Designing a minibinder against a Dielma fastidiosa BclA C-terminal domain protein

The target is a BclA C-terminal domain-containing protein from Dielma fastidiosa, possibly just one domain of it. Its binding site spans several strands and neighbouring loops, mixing hydrophobic and polar side chains.

Target sequence: MKIHNCRGFPITVYGGMFNHSAYLLQFTEANEEQALYFDGQSPSHDSIAFESGVFDAKSGFSLMPGTLILKEAGIYALDYTLCLAAGGDMECRVSVYADGVLLLNSMSVQQLSANTPMMFSRRTYYPLNAGARIQLMLHTKKAGLLMVGAKMSELLAEKLADL

Starting binder, 82 residues: MRRRRRGRRSGGEEELFEELKELLQELTDEFEELAETSGSEEVKEELKELYKKELQEYFDDDVEVNLYYDEDSGKLIPILRR

A model of the two together, with the target as the first chain:
């Protein structure tokens, strides 16, 4: 896949992070929240950066949640897709946080049945300041083991307008 | 070593998922104890390989299982790649 940069077309400020791998998340308490991991950055405009943990075998097993950094202020569309399965029935909530603050209209809430994958998807619009740090968060109603599915986990940001 | 005794009636995905949850909790507790006691790098490397082998039994052979640790959450994160 390649970015379509045609002569004469403006380059839209957009970018994202994705996960090609599945992974397991353990929630040890009810009503726990964890930021989600992403192993790569989608093709992105230079004003959108991606940070993830630095893996260093010499220092142990080190990982950090994926974070998009929006260098420009603007009105952004934030769009995510997440495939999630749980080992038991539970309510799960997926949402977007900007600088550690929940973006209320970003929430998707679903009731998972044990061992049945469920897709969470939502697109919302937010005014965001320069330097905003964007993470996708998962909240579970009760403790349990969950699997985040491969190749269907992504968070995208697209700048629609200046503030 | 401390392999699960699988003579019990294990039937279907719910029991396997629960077994995997229990294993992952046990491995996470062991890893955190080592990290708090400043275990040697050799011990940590041996644990990495042992844990990966134990976890591999729950997945097809063509699935690569890697273990990462998130220091902020204190959790081991198995990442699965085909």
């Amino acid at each position: 896949m390649k970015i379509h940069n045609c002569r004469g077309f403006p380059i839209t400020v957009y970018g994202g992070m994705f996960n090609h791998s599945a992974y397991l998340l353990q929630f040890t308490e009810a009503n726990e929240e964890q930021a989600l991991y992403f192993d790569g950055q989608s093709p992105s405009h230079d004003s959108i950066a991606f940070e993830s943990g630095v893996f260093d075998a010499k220092s142990g097993f080190s990982l950090m949640p994926g974070t998009l950094i929006l260098k420009e202020a603007g009105i952004y569309a934030l769009d995510y897709t997440l495939c999630l399965a749980a080992g038991g029935d539970m309510e799960c909530r997926v949402s977007v946080y900007a600088d550690g603050v929940l973006l209320l209209n970003s929430m998707s809430v679903q009731q998972l049945s044990a061992n049945t994958p469920m897709m969470f998807s939502r697109r919302t619009y937010y005014p965001l300041n320069a330097g905003a740090r964007i993470q996708l968060m998962l909240h579970t109603k009760k403790a349990g083991l969950l699997m985040v599915g491969a190749k269907m986990s992504e968070l995208l940001a697209e700048k629609l307008a200046d503030l | 070593m401390r392999r699960r005794r699988r003579g019990r009636r294990s039937g279907g995905e719910e029991e396997l998922f629960e077994e995997l949850k229990e294993l992952l909790q046990e491995l996470t507790d062991e890893f955190e104890e080592l990290a708090e006691t400043s275990g040697s790098e050799e011990v940590k490397e041996e644990l990495k390989e042992l844990y990966k082998k134990e976890l591999q039994e729950y997945f097809d052979d063509d699935v690569e299982v890697n273990l990462y640790y998130d220091e902020d959450s204190g959790k081991l994160i198995p990442i699965l790649r085909r």

All structures and binding outcomes here are predictions, with no experimental measurements behind them.

Initially, the binder's first helix lies against the target's Leu145 and Gln26, while its second strand forms backbone hydrogen bonds with the target's Ala22 and Leu24. Mutations are always in the binder, and each variant is compared with the baseline, the best design so far.

1. The N66E variant's predicted affinity for the target increases. Neither Asn nor Glu at this first-strand position makes a steady target contact, although the binder's Arg81 gains a hydrogen bond to the target's Ser21. Any benefit from the added charge is presumably indirect. N66E joins the baseline.

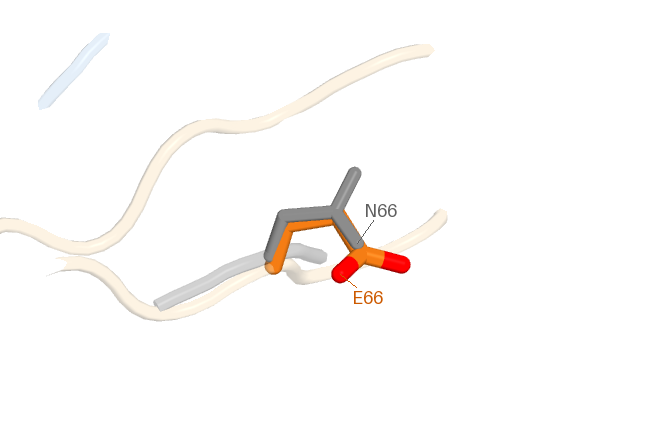
N66E, with the old side chain gray and the new one orange; target residues, blue in these close-ups, are too distant to appear here. These views use one predicted model apiece and draw its polar contacts as dashes; the text goes by what most predictions agree on, which may be fewer bonds.

2. With K21R and L80F, the modelled complex weakens greatly. In the baseline, helix residue Lys21 rests against the target's Gly144 and Leu145, and strand residue Leu80 contacts and backbone-pairs with the target's Ala22. The variant cannot be placed reliably. Both replacements are larger and might crowd the interface, but their effects cannot be separated. Neither is kept.

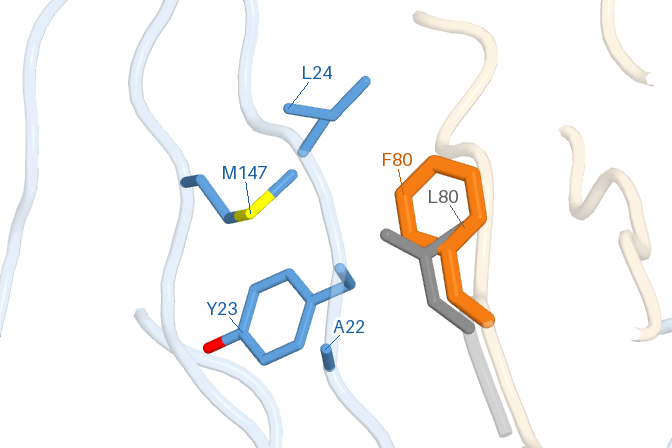
L80F beside the target's Ala22, Tyr23, Leu24 and Met147.

3. The E14S variant is predicted to bind about as tightly as the baseline. Glu14, in the first helix, leans on the target's Ala114, whereas serine just grazes Gly87 and Asn115. The binder's Lys48 also loses contact with the target's Phe61. Both contacts seem dispensable, but with no gain, Glu14 stays.

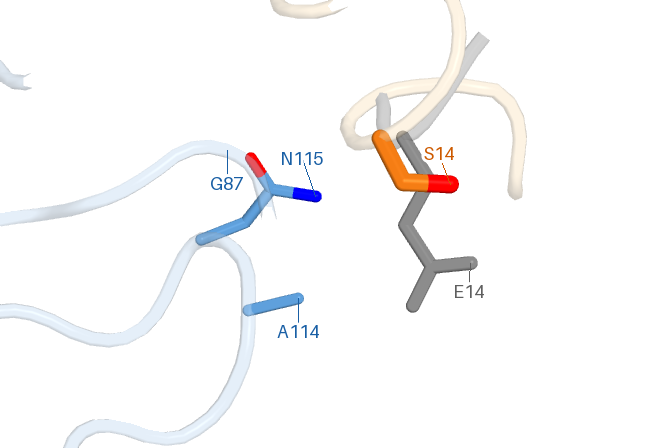
E14S with the target's Gly87, Ala114 and Asn115.

4. With P78L and I79V, computed affinity falls sharply. Second-strand Pro78 normally sits against the target's Leu24 and shares a backbone hydrogen bond with it, while Ile79 brushes the target's Ser21, Ala22, Tyr23 and Val54. No dependable arrangement emerges for the variant. The paired strand may be disturbed by either change, and both are dropped.

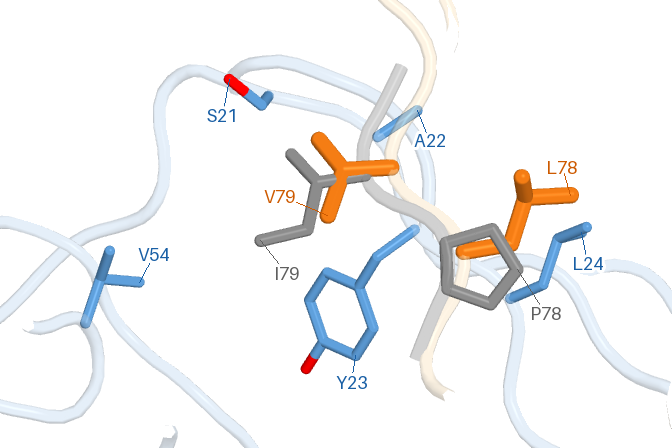
P78L and I79V overlaid on the earlier pose, near the target's Ser21 to Leu24 and Val54.

5. Owing to P78R, the predicted complex becomes much weaker. The binding geometry turns uncertain, so nothing can be said of arginine's contacts. Proline is compact, nonpolar and restrains the backbone, and a long, charged side chain is probably a poor substitute against the target's Leu24. Pro78 stays.

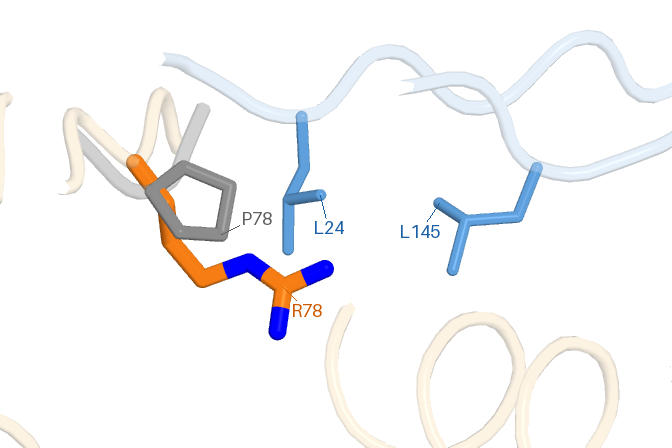
P78R overlaid on the earlier pose, with the target's Leu24 and Leu145.

6. The L24D variant is expected to bind far less tightly than the baseline. The binder's Leu24, in the first helix, only skims the target's Gln26 and Leu145, yet with aspartate the complex has no well-defined structure. Burying a charge is costly, and leucine may also support the binder's own fold. It is retained.

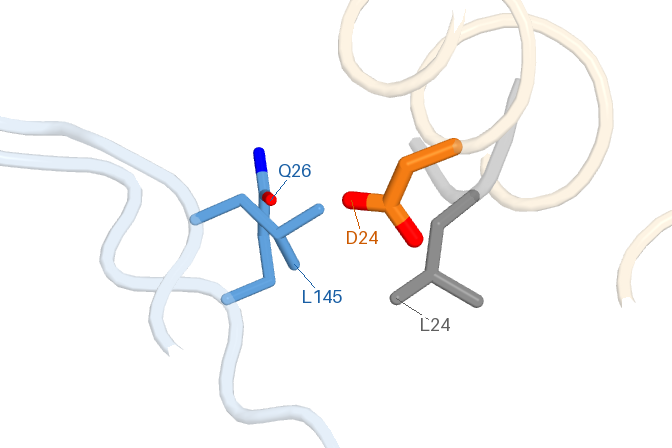
L24D overlaid on the earlier pose, near the target's Gln26 and Leu145.

7. The L20R variant's predicted affinity drops steeply. Leu20, one helical turn earlier, nestles against the target's Leu24 and Leu145, and the arginine version finds no convincing placement. That pair of leucines offers nothing to offset a positive charge, which likely explains the loss. The baseline keeps Leu20.

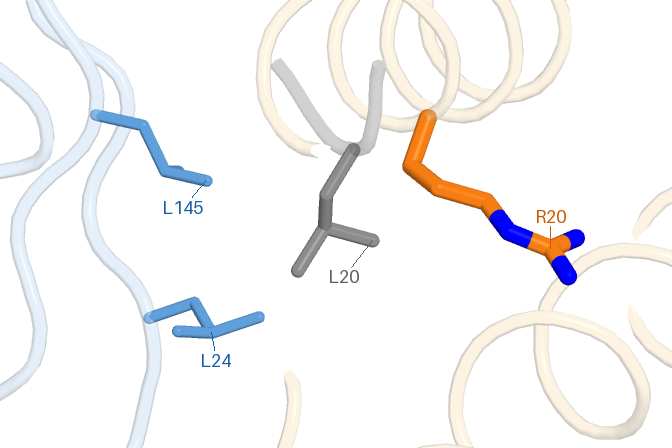
L20R overlaid on the earlier pose, with the target's Leu24 and Leu145.

8. With Y68W and P78Y, the modelled complex weakens severely. First-strand Tyr68 had contacted the target's Val54 and Leu63, and Pro78 had paired with the target's Leu24; the variant's position is unresolved. Earlier losses on replacing Pro78 make it a suspect, though both mutations add bulk. Neither carries forward.

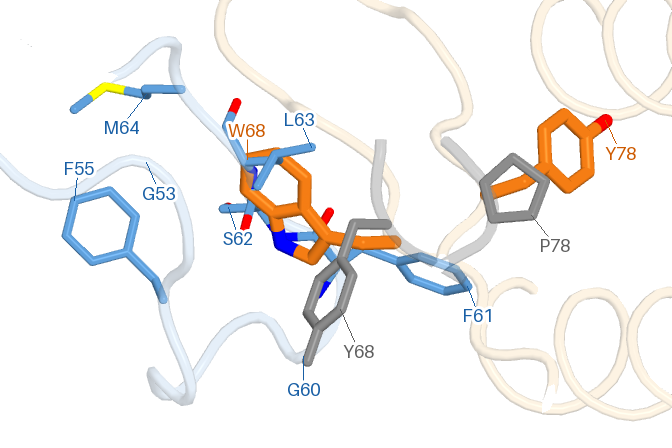
Y68W and P78Y overlaid on the earlier pose, with target residues including Phe55, Phe61 and Leu63.

9. The variant with Q25T and S73T is predicted to bind more tightly than the baseline. In the first helix, Gln25 only brushes the target's Gln26 and Thr28, whereas Thr25 hydrogen-bonds to Gln26. Loop position 73 grazes the target's Tyr37 before and after. A short polar side chain reaching Gln26 is a plausible explanation, but neither mutation is tested alone. Both enter the baseline.

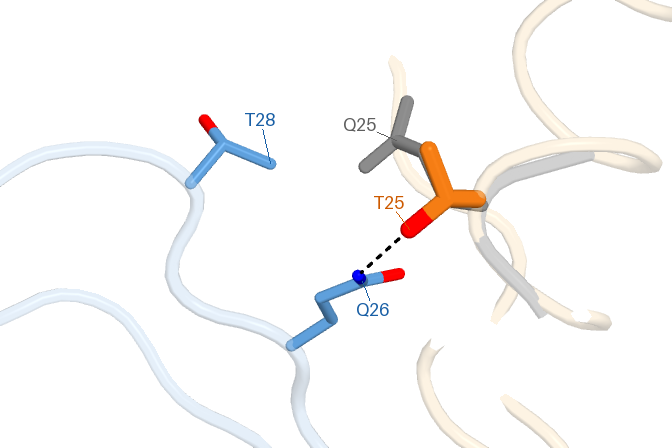
Q25T with the target's Gln26 and Thr28.

10. With M1R and I79S, predicted affinity decreases greatly. Met1, at the binder's tip, has no lasting target contact, while Ile79 lightly meets the target's Ser21, Ala22 and Tyr23. The variant has no reliable binding mode. Losing a strand-favoring hydrophobic residue seems the likelier cause, though it is not isolated. Both are discarded.

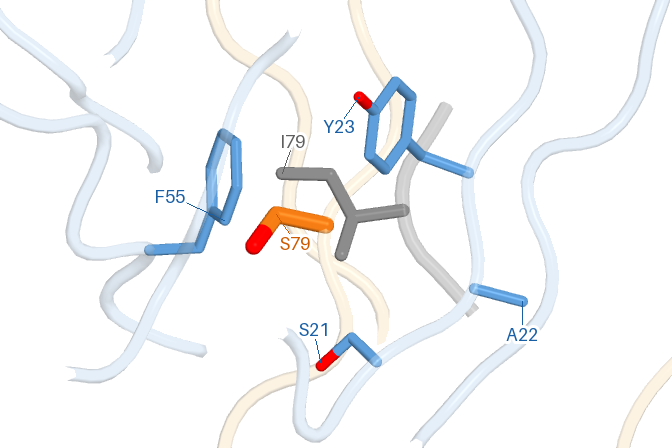
I79S overlaid on the earlier pose, near the target's Ser21, Ala22, Tyr23 and Phe55.

11. Owing to Y68W alone, the computed complex weakens. In the current baseline Tyr68 lies against the target's Tyr37 and Phe55, while tryptophan contacts Val54 and Leu63 instead. The larger ring may fit this patch less well. The loss is milder than in variant 8, suggesting that P78Y added damage there. Tyr68 stays.

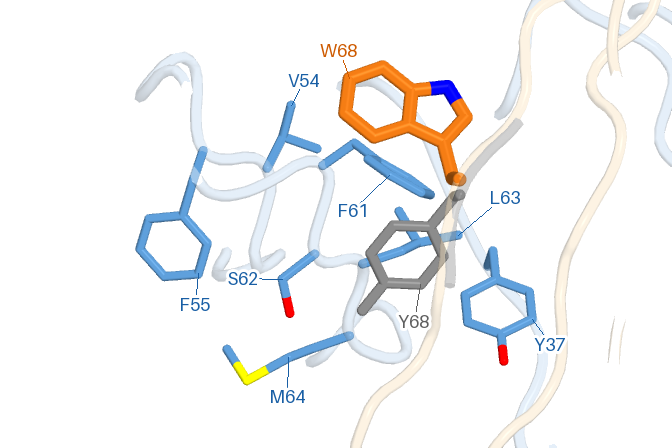
Y68W among target residues including Tyr37, Val54, Phe55 and Leu63.

12. The variant with F59V and R81H is expected to bind much less tightly than the baseline. Loop residue Phe59 had marginal contact with the target's Leu24, and second-strand Arg81 hydrogen-bonded to the target's Ser21. How the variant sits is unclear. Histidine may lack the reach, or valine may leave a cavity in the binder. Neither is adopted.

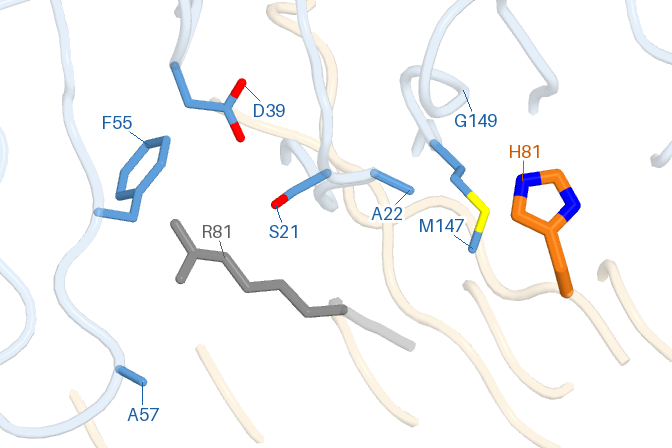
R81H overlaid on the earlier pose, with target residues including Ser21, Ala22 and Asp39.

13. With F17G and R81Y, modelled affinity falls a long way. Helix residue Phe17 had covered the target's Gly87 and Leu145, and Arg81 had bonded to its Ser21; neither replacement holds a steady contact. The binder shifts, and its Lys21 leaves the target's Gly144. Glycine removes a broad nonpolar surface and tends to destabilize helices, but R81Y may contribute too. The baseline is unchanged.

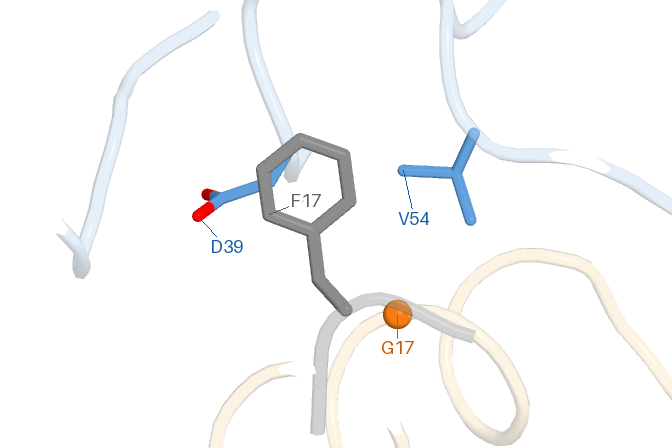
F17G, with the old binder overlaid on the new pose, near the target's Asp39 and Val54.

14. With R2V and P78A, the predicted complex weakens greatly. Position 2, near the binder's tip, stays clear of the target, and Ala78 preserves both the backbone bond and the contact with the target's Leu24. The binder's own Leu24 even gains contact with that residue. The contacts do not explain the loss; proline's rigidity may matter, but R2V cannot be excluded. Both are dropped.

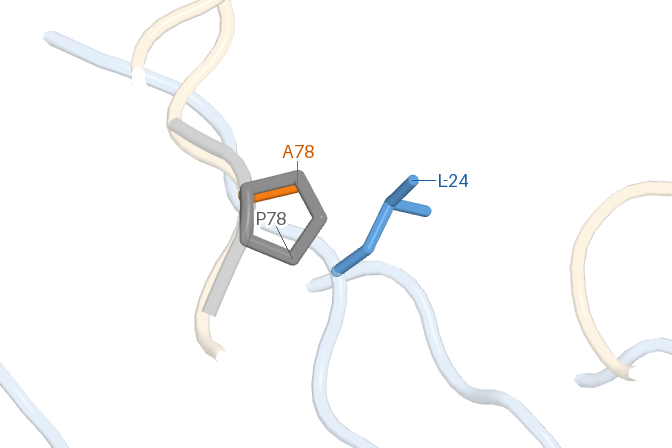
P78A against the target's Leu24.

15. The L24N variant is predicted to bind far less tightly than the baseline. The binder's Leu24 had rested against the target's Gln26, and asparagine hydrogen-bonds to it instead. The binder's Leu80 also picks up the target's Leu24 and Met147. These gains do not account for the result. Taken with L24D, it suggests that this position needs hydrophobic character, since even an uncharged polar residue fares badly. Leucine stays.

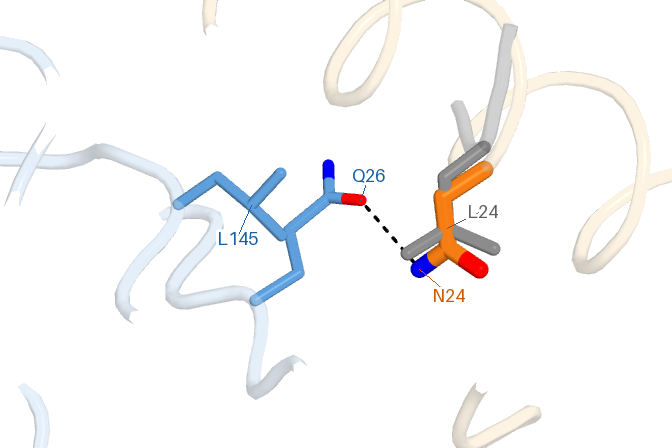
L24N with the target's Gln26 and Leu145.

16. The K21Y variant's computed affinity increases. Tyrosine keeps lysine's backbone hydrogen bond to the target's Gln26 and its contacts with Gly144 and Leu145, and adds packing against Gln26. Elsewhere, the binder's Leu20 and Leu24 gain the target's Leu145 and its Leu80 gains Met147, while its Arg81 loses the bond to Ser21. A flat ring probably covers this surface better than a flexible, charged chain. K21Y joins the baseline.

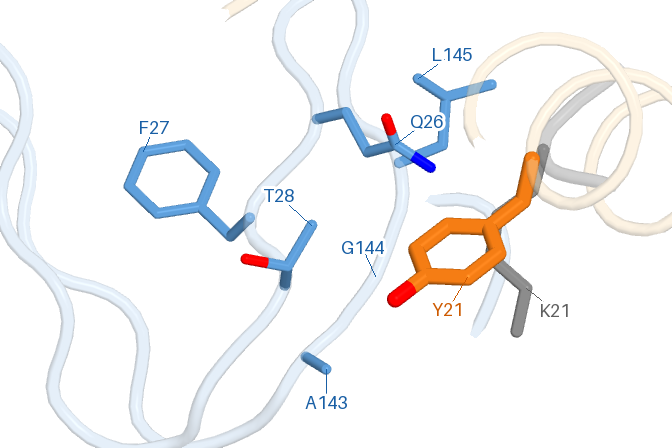
K21Y with the target's Gln26 to Thr28 and Ala143 to Leu145.

17. With L76N and I77V, the modelled complex becomes much weaker. In the second strand, Leu76 has no steady target contact, while Ile77 sits against the target's Tyr23 and Tyr37. The variant cannot be positioned with confidence. Asparagine might undermine the binder's core, or valine might underfill the space beside the tyrosines. Neither is kept.

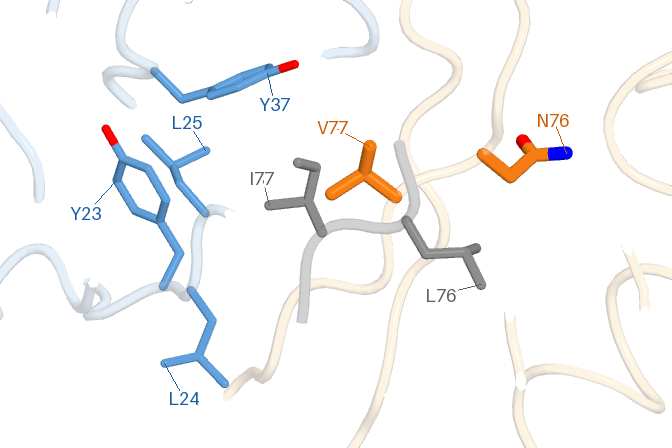
L76N and I77V overlaid on the earlier pose, near the target's Tyr23, Leu24, Leu25 and Tyr37.

The best design is variant 16, carrying K21Y, Q25T, N66E and S73T. It is predicted to bind far better than the starting design, and its interface is modelled with confidence.

Final sequence: MRRRRRGRRSGGEEELFEELYELLTELTDEFEELAETSGSEEVKEELKELYKKELQEYFDDDVEVELYYDEDTGKLIPILRR

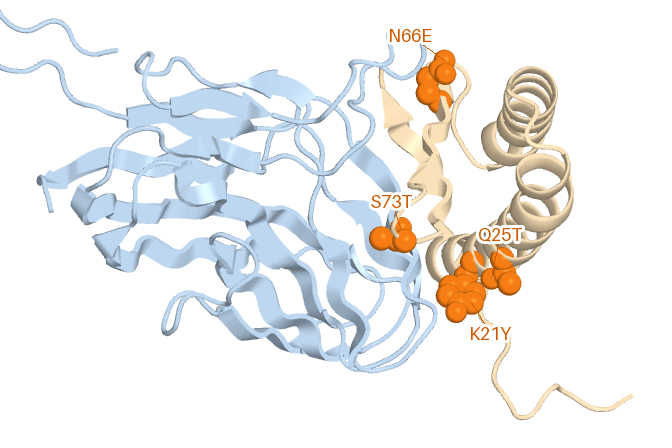
The final complex, with the target pale blue, the binder pale orange and the mutated side chains as orange spheres.

For this target, the predictions favor a hydrophobic helix face around its Leu145, supplied by the binder's Phe17, Leu20 and Leu24, with an aromatic ring at 21. A short hydrogen-bonding residue at binder position 25 appears to suit the target's Gln26.

They also favor an intact second strand, with Pro78 and Leu80 backbone-paired to the target's Leu24 and Ala22, and hydrophobic Ile77 and Ile79 alongside. Tyrosine is preferred to tryptophan at binder position 68. The binder's Asp70 hydrogen-bonds to the target's Tyr37, and its Lys75 forms a salt bridge with the target's Glu32, though neither is tested by mutation.

The changes to avoid, on these predictions, are a charge at binder position 20, a polar residue at 24 and replacement of Pro78, since every such variant fares much worse.